The target is a SUKH-3 domain containing protein from Oxalobacteraceae.

Target sequence: MFDLSEGIRHYFKKAGWVPSNIHAEIPQAPREKALALLSEFAGLEVGSVGAGIELAKSDVCFYSELNPKASGVLKAWEKQTGEVEAIATAHHDHIIIYVGAHGFYAFTDPDDKLYELGPEFSLAMEKLLLGLNYGTAMKPD

Starting minibinder sequence: MRRYEMTPEMMVDFAVFLIQMMRNYGKDVEEAERELLDILREDINDSEEFYRRAKALFRRVMA

Folding the sequences together gives this model.
Amino acid sequence: MFDLSEGIRHYFKKAGWVPSNIHAEIPQAPREKALALLSEFAGLEVGSVGAGIELAKSDVCFYSELNPKASGVLKAWEKQTGEVEAIATAHHDHIIIYVGAHGFYAFTDPDDKLYELGPEFSLAMEKLLLGLNYGTAMKPD
Amino acid sequence: MRRYEMTPEMMVDFAVFLIQMMRNYGKDVEEAERELLDILREDINDSEEFYRRAKALFRRVMA
């Protein structure tokens, strides 16, 4: 089960999220972590685009299932991220959200940049759903 | 949905997103806003062309 802070839980509930009462250990491997995330959030369309706290806030639209064509490694950042799995899109599909072994990442379509959203799901979702600064874009390997 | 397949409302949202990214990274956005508004007006019925032009503008500003 992935924690959600109080600041964003209502967006998930409004999107139709039914909290799981299953207390499973979160897998470390990116693919299994992505499957665990989608087992709880698949197909949800969370939040909306608008003015955020520091940046524009975003919708987050979880895939209904893992997408084999979107799975794999982000070659330019591979040494930093390791393998990643795409789990969601944001900003009307102009951002792709990835999960890796050690954190979450946002790939931004307009400039082909990768941002590290943080190691925890709740913080990553806060940055998108509330419009918080993503930090400095990751330099390629 | 393809990334360039946008309603007019989504095109406005995309432009706002681009401007806020530029501002967040310390760019002067005044001229970019004007150019984006012109692109939006000219291409309101051609989201693929809007997408192409808006991205090109963003890349120039963020370079």
């Amino acid at each position: 089960m992935f924690d959600l802070s109080e600041g964003i839980r209502h967006y998930f509930k409004k999107a139709g999220w039914v909290p799981s009462n299953i207390h499973a250990e979160i897998p470390q491997a990116p693919r299994e972590k992505a499957l665990a995330l989608l087992s709880e959030f698949a197909g949800l369309e969370v939040g909306s685009v608008g003015a955020g706290i520091e940046l524009a806030k975003s919708d987050v639209c979880f895939y209904s299932e893992l997408n084999p064509k979107a799975s794999g490694v982000l070659k330019a950042w591979e040494k930093q991220t390791g393998e990643v799995e795409a789990i969601a899109t944001a900003h009307h599909d102009h951002i792709i959200i990835y999960v890796g072994a050690h954190g979450f990442y946002a790939f931004t379509d307009p400039d082909d940049k990768l941002y590290e959203l943080g190691p925890e799901f709740s913080l990553a979702m806060e940055k998108l759903l509330l419009g918080l600064n993503y930090g400095t874009a990751m330099k390629p390997d | 949905m393809r990334r360039y397949e946008m309603t007019p409302e989504m095109m406005v949202d995309f432009a706002v997103f681009l401007i806020q990214m530029m501002r967040n990274y310390g760019k002067d956005v005044e001229e970019a806003e004007r150019e984006l508004l012109d692109i939006l007006r000219e291409d309101i019925n051609d989201s693929e062309e809007f997408y192409r032009r808006a991205k090109a503008l963003f890349r120039r500003v963020m370079a």

All structures and binding effects described here are predicted by computation, and none has been measured in a laboratory.

Trial 1 makes the replacements F17Y/K55Y, in helices 1 and 3 of the binder. The variant is expected to be a weaker binder than the starting design, which remains the running best. Before the change, binder F17 lies against target H91 and I95, while binder K55 forms a salt bridge with target D109 and touches P110. Afterward, the complex cannot be modelled reliably. An added hydroxyl at position 17 or the lost charge at 55 could be responsible.

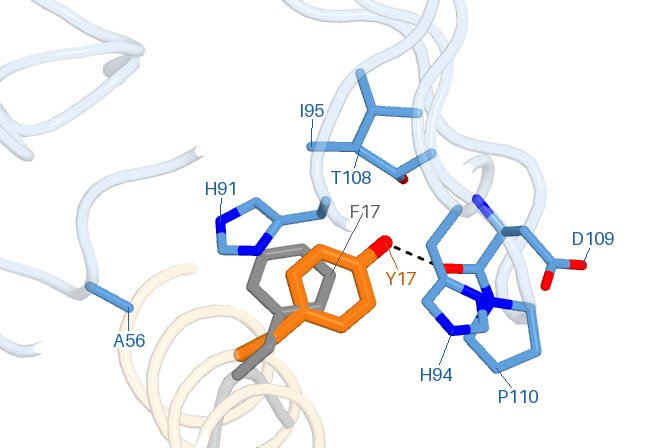
F17Y is shown with the old side chain in gray, the new one in orange and target residues, including H91, H94 and I95, in blue. These views use one predicted model apiece and draw its polar contacts as dashes; some don't hold up in repeat predictions, and the text doesn't count them.

Trial 2 introduces N45G in a binder loop, and the result is expected to be a weaker binder. N45 has no steady contact with the target, yet the glycine variant has no dependable placement. The contacts do not explain this, although glycine may make the loop too flexible.

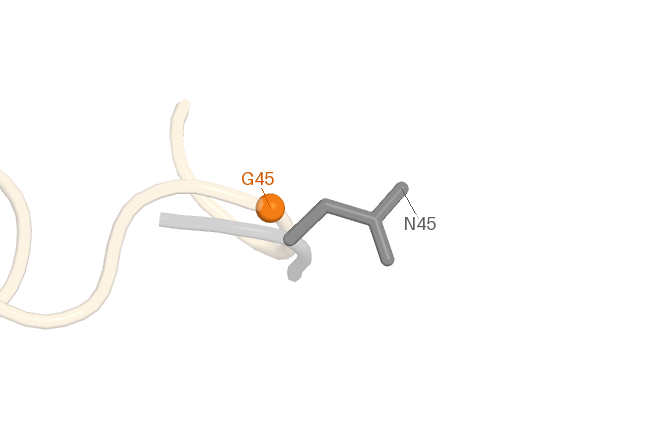
N45G is shown with no target residue close enough to draw.

In trial 3, F17D alone is expected to give a weaker binder. The phenyl ring that rests on target H91 and I95 gives way to a short carboxylate, and the binding geometry becomes uncertain. Burying a charge beside isoleucine is costly, so this site probably prefers a large nonpolar group, a reading also compatible with trial 1.

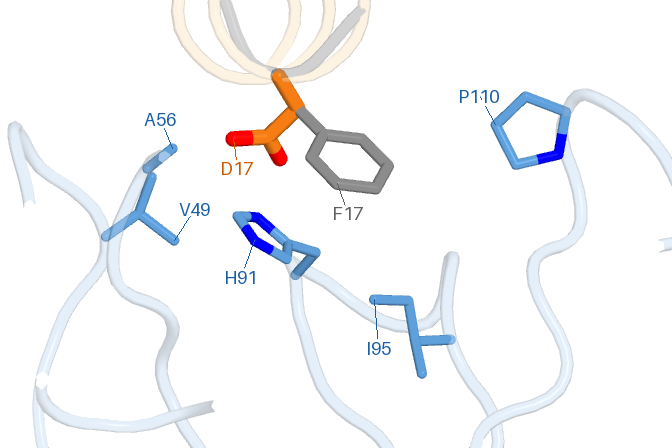
F17D is laid onto the earlier design's pose, near target V49, A56, H91, I95 and P110.

Trial 4 combines F14I/Y25F in helix 1 and is expected to yield a weaker binder. In the running best, binder F14 contacts target H94 and P110, and binder Y25 lies against target Y115 and G135, hydrogen bonding to the G135 backbone. No trustworthy arrangement emerges for the variant. It lacks both the ring at 14 and the hydroxyl at 25, and either loss could matter.

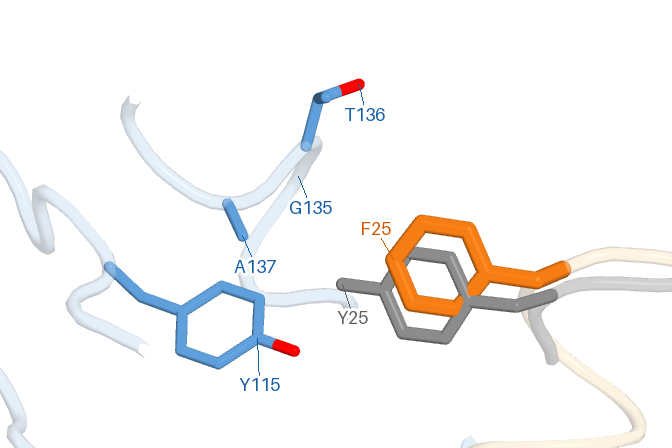
Y25F appears beside target Y115, G135, T136 and A137.

Trial 5 makes N24V in helix 1. This design is expected to bind about as well as the running best and is not carried forward. Binder N24 touches target L55 and hydrogen bonds to N133, whereas valine only grazes them. Binder Y51 also loses its packing against target D109. The hydrogen bond from the asparagine therefore seems to contribute little.

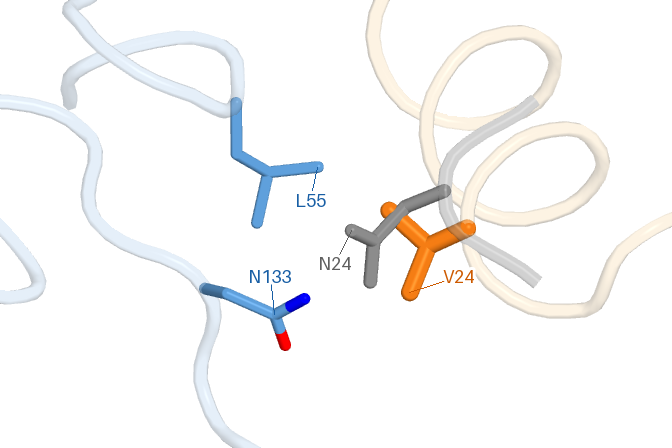
N24V is drawn with target L55 and N133.

With F14T/Y51T, in helices 1 and 3, the design in trial 6 is expected to be a weaker binder. Both original rings lean on target H94, and binder Y51 also contacts target D109 and hydrogen bonds to it. With two threonines, the binder cannot be positioned with confidence. These short side chains probably leave the surface around H94 uncovered, but their separate effects are unknown.

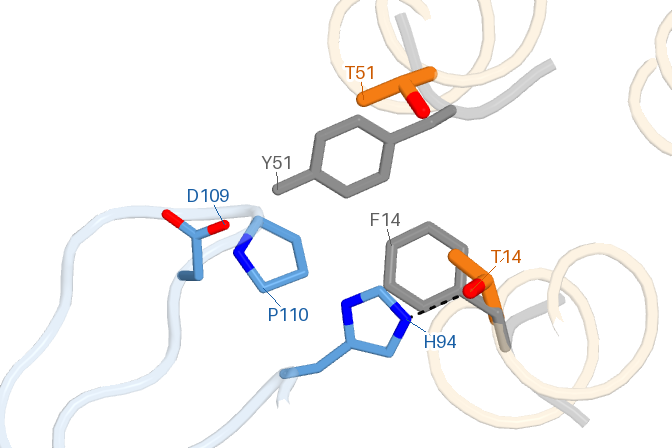
F14T/Y51T is shown with target H94, D109 and P110.

Trial 7 places K55F/F58K in helix 3, and the variant is expected to be a weaker binder. Originally, binder K55 pairs with target D109, and binder F58 covers target P110 and D111. The replacements exchange the positions of a charge and a ring, leaving no clear binding mode. The composition of the helix is unchanged, which suggests that the location of these groups matters.

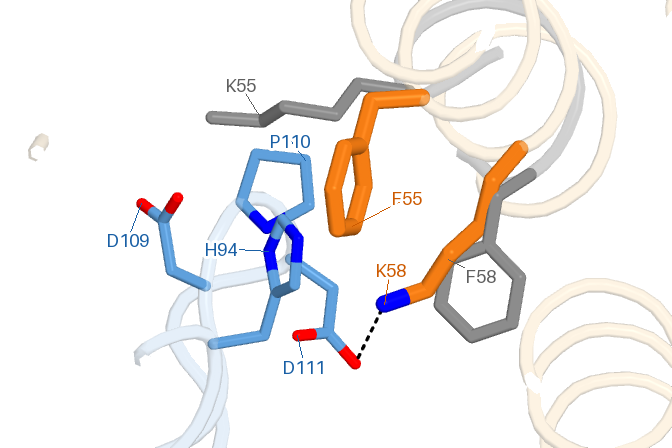
K55F/F58K appears with target H94, D109, P110 and D111.

Trial 8 tests R23K in helix 1. Predicted binding is essentially unchanged, and the running best keeps its arginine. Neither side chain holds a steady contact with the target. Nearby, binder Y25 gains a hydrogen bond to target Y115 but loses its packing with G135, and binder Q20 loses its hydrogen bond to the target A56 backbone. A replacement that preserves the charge appears tolerable here.

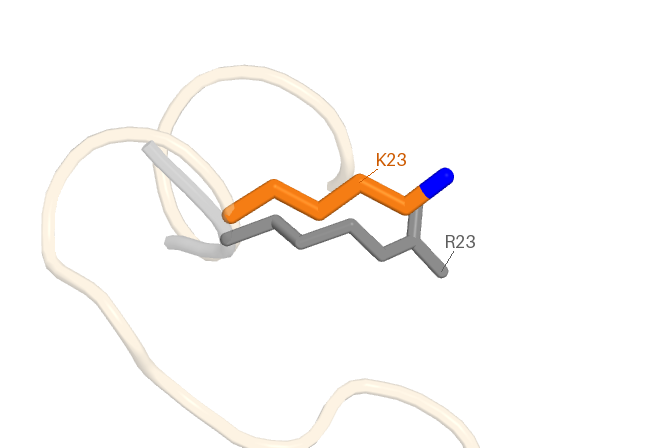
R23K is shown without target residues, since none lies near enough.

The replacement in trial 9 is Q20I, in helix 1, and it is expected to make a weaker binder. Binder Q20 sits against target A56 and hydrogen bonds to its backbone, while the isoleucine variant has no reliably predicted fit. Exposed backbone groups favor polar partners, and a hydrocarbon side chain probably leaves this one unsatisfied.

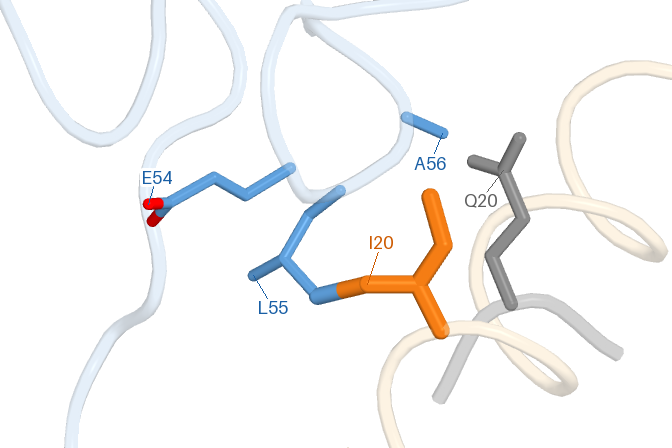
Q20I is drawn beside target E54, L55 and A56.

In trial 10, R59K in helix 3 is expected to leave binding about the same, and it is not adopted. Binder R59 hydrogen bonds to the target P110 backbone, touches D111 and forms a salt bridge with D112. Lysine keeps only the salt bridge, while binder M1 gains a contact with target D93. A positive charge may be enough beside this acidic stretch.

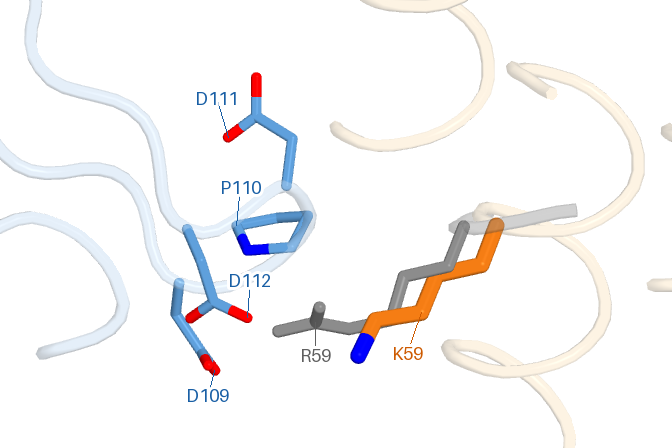
R59K is shown alongside target D109, P110, D111 and D112.

Trial 11 makes Y51I alone, giving what is expected to be a weaker binder. The tyrosine contacts target H94 and D109 and hydrogen bonds to the latter, but with isoleucine the binder's position is left in doubt. Hydrophobic character alone seems insufficient. The site probably calls for the reach of the ring, its hydroxyl or both, and the threonine of trial 6 also lacks that reach.

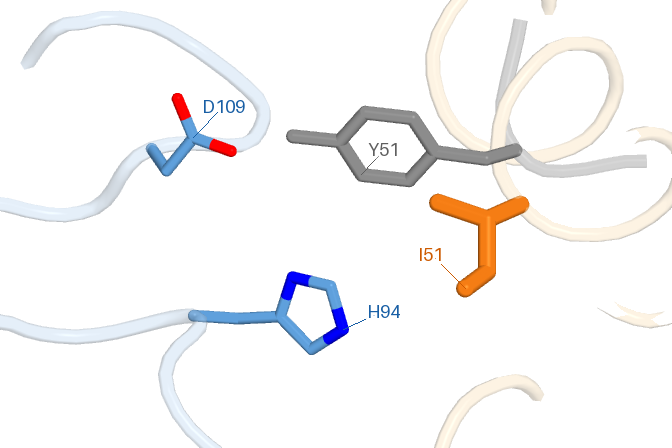
Y51I appears next to target H94 and D109.

Trial 12 pairs Y25W/Y51K, and this variant is expected to be a weaker binder. It removes the binder tyrosines that hydrogen bond to the target G135 backbone and to target D109, and its modelled complex is too uncertain to supply new contacts. The larger indole may fit poorly near target Y115, or lysine may be a poor substitute for the ring at 51.

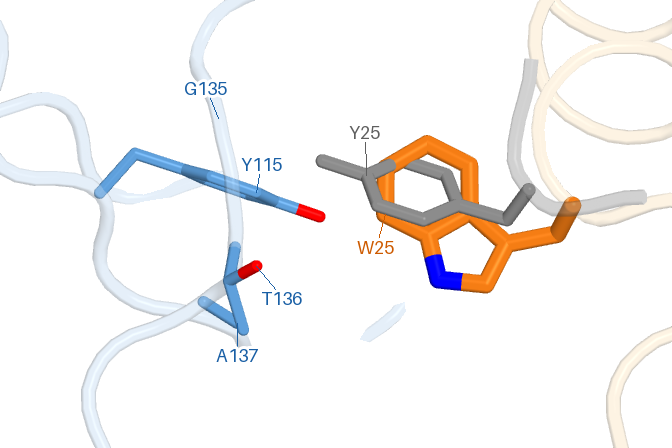
Y25W is drawn with target Y115, G135, T136 and A137.

Trial 13 introduces M21R/F58V, in helices 1 and 3. The design is expected to be a stronger binder and becomes the running best. Binder M21 simply rests against target Y115. Arginine keeps that contact, reaches target T108, hydrogen bonds to both and forms a salt bridge with D111. At binder position 58, valine retains the contact with target P110 but not with D111, which binder M62 now touches. Elsewhere, binder N24 and Y51 lose their packing with target L55 and H94, respectively, and binder K55 loses its salt bridge to target D109. The arginine's polar network is a plausible source of the gain, but this trial cannot separate the two replacements.

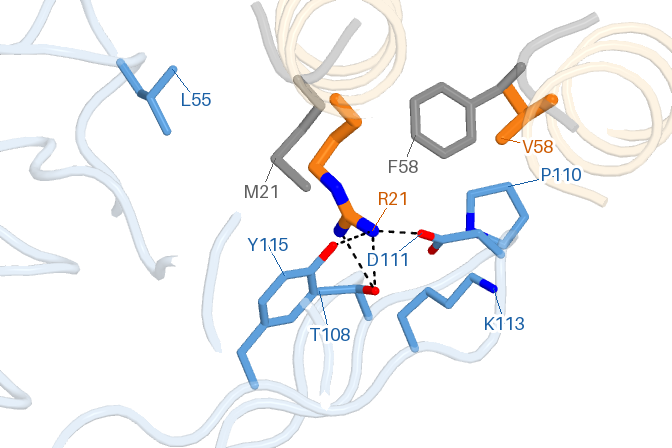
M21R/F58V is shown among target residues including T108, P110, D111 and Y115.

Trial 14 adds G26K in the loop after helix 1. The result is expected to be a much stronger binder and takes over as the running best. Neither glycine nor lysine contacts the target steadily, and the only new contact is between binder M62 and target K113, so the contacts do not explain so large a gain. Lysine might restrain the loop or complement the target's acidic residues from a distance.

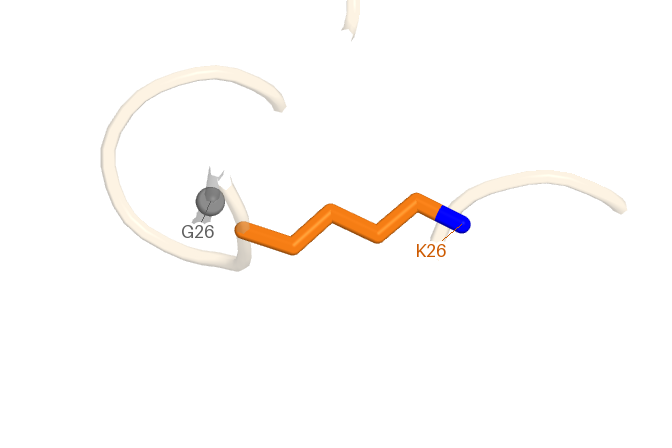
G26K is shown with no target residue within drawing range.

In trial 15, Q20F is expected to produce a weaker binder, so the glutamine stays. In the running best, binder Q20 touches target L55 and A56 and hydrogen bonds to the A56 backbone. Phenylalanine keeps the packing and extends it to target A51, but cannot make the bond. Elsewhere, the binder D13 backbone gains a hydrogen bond to target H91, binder N24 regains target L55, and binder M62 leaves target K113. Together with Q20I, this suggests that the polar amide is worth more here than extra nonpolar surface.

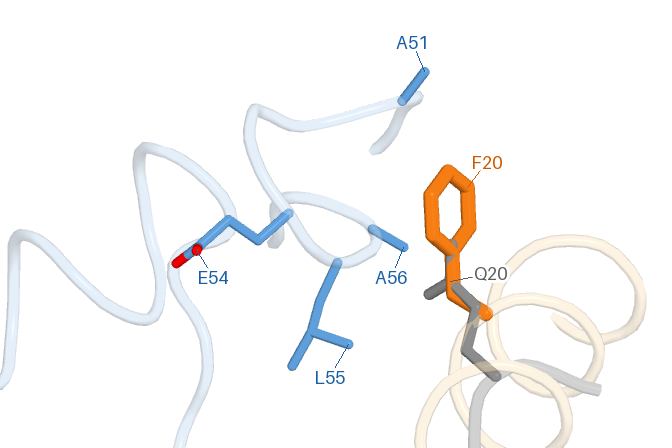
Q20F appears with target A51, E54, L55 and A56.

Trial 16 makes R3D in the binder's N-terminal loop, and the variant is expected to be a much weaker binder. Binder R3 lies against target D109 and forms a salt bridge with it. Aspartate holds no lasting contact, and a new hydrogen bond from binder Y4 to the target H92 backbone does not make up the difference. The charge reversal probably turns attraction into repulsion, and R3 is retained.

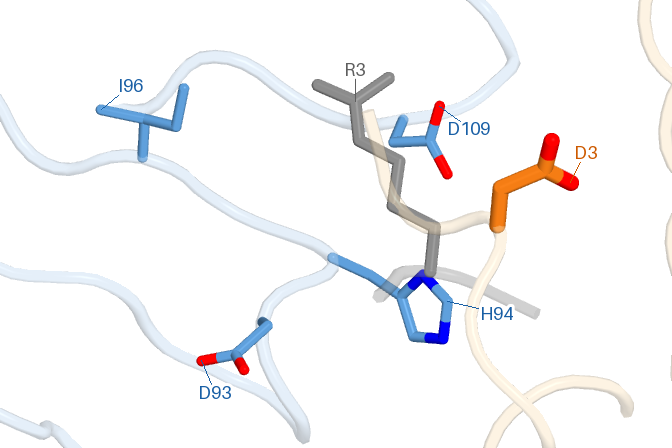
R3D is drawn near target D93, H94, I96 and D109.

Trial 17 applies V58F, restoring the original residue in helix 3. This design is expected to be a stronger binder and becomes the running best. By this stage the valine touches both target P110 and D111, as does the phenylalanine that replaces it. Binder V16 and Q20 gain contacts with target A51, and binder F17 with target A56, while binder R59 loses its salt bridge to target D112 and binder M62 loses contacts with target D111 and K113. The larger ring may cover the proline better and seat the binder differently. The result also suggests that M21R drives the gain in trial 13, although G26K is now present too.

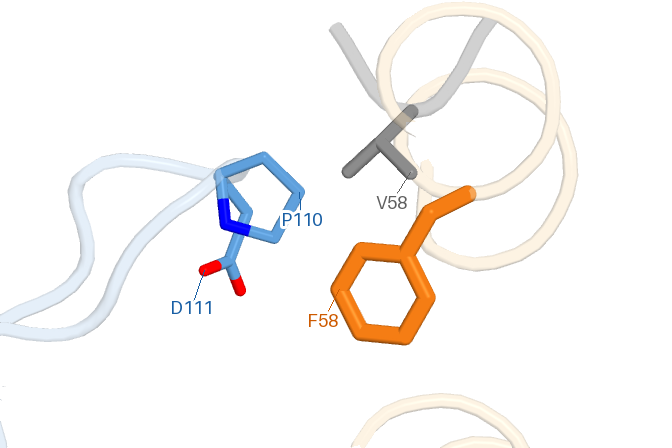
V58F is shown against target P110 and D111.

Trial 18 tests Y51K alone. It is expected to give a much weaker binder and is discarded. In the running best, binder Y51 hydrogen bonds to target D109 and lies against D109 and P110, whereas the lysine variant has no convincing placement. Although lysine could in principle pair with aspartate, its flexible chain apparently cannot stand in for a rigid ring with a hydroxyl. This replacement may also account for trial 12, which leaves the effect of Y25W unresolved.

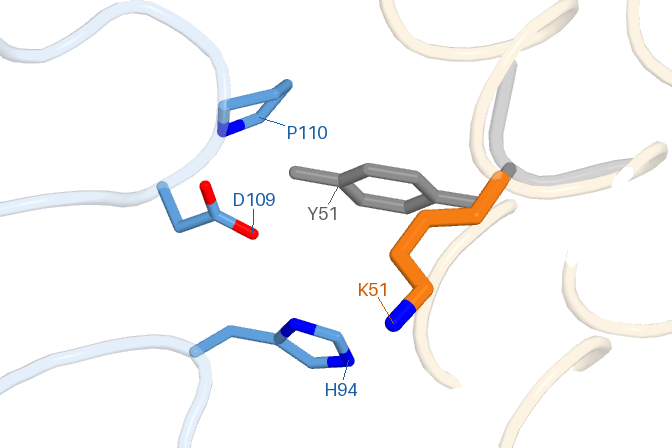
Y51K appears beside target H94, D109 and P110.

The best design overall is that of trial 17. It differs from the starting design by M21R/G26K and is expected to be a much stronger binder, with a confidently predicted interface.

Final sequence: MRRYEMTPEMMVDFAVFLIQRMRNYKKDVEEAERELLDILREDINDSEEFYRRAKALFRRVMA

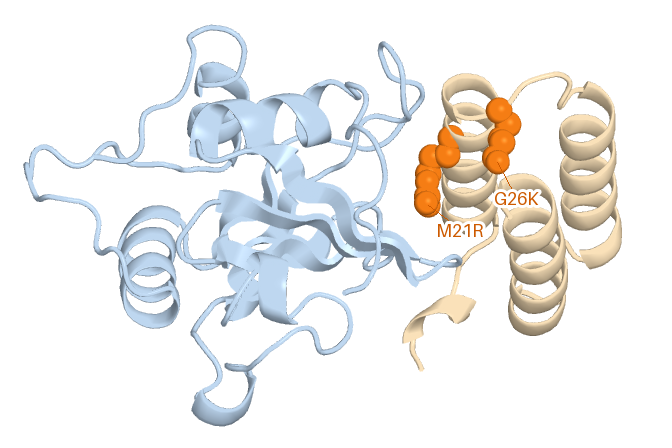
The whole final complex is shown with the target in pale blue, the binder in pale orange and the side chains of M21R/G26K as orange spheres.

The predictions favor a binder that meets the target's acidic D109, D111 and D112 with positive charge. In the final model, binder R3 forms salt bridges with target D109 and D112, and binder R21 pairs with target D111 while hydrogen bonding to T108 and the D109 backbone. Binder position 59 accepts either arginine or lysine. Lysine is also strongly favored over glycine at binder position 26, for reasons the contacts do not reveal.

Alongside these charges, the predictions favor aromatic side chains: binder F17 against target H91 and I95, binder Y51 at target D109, and binder F58 over target P110. Binder F14 and Y25 are reasonable to keep, although they are replaced only in combination with other residues. Binder position 20 is best served by a side chain such as glutamine that can hydrogen bond to the target backbone around A56, while positions 23 and 24 tolerate the replacements tried. The changes to avoid in the binder are a negative charge at 3 or 17, a nonpolar side chain at 20, glycine at 45 and loss of the tyrosine at 51.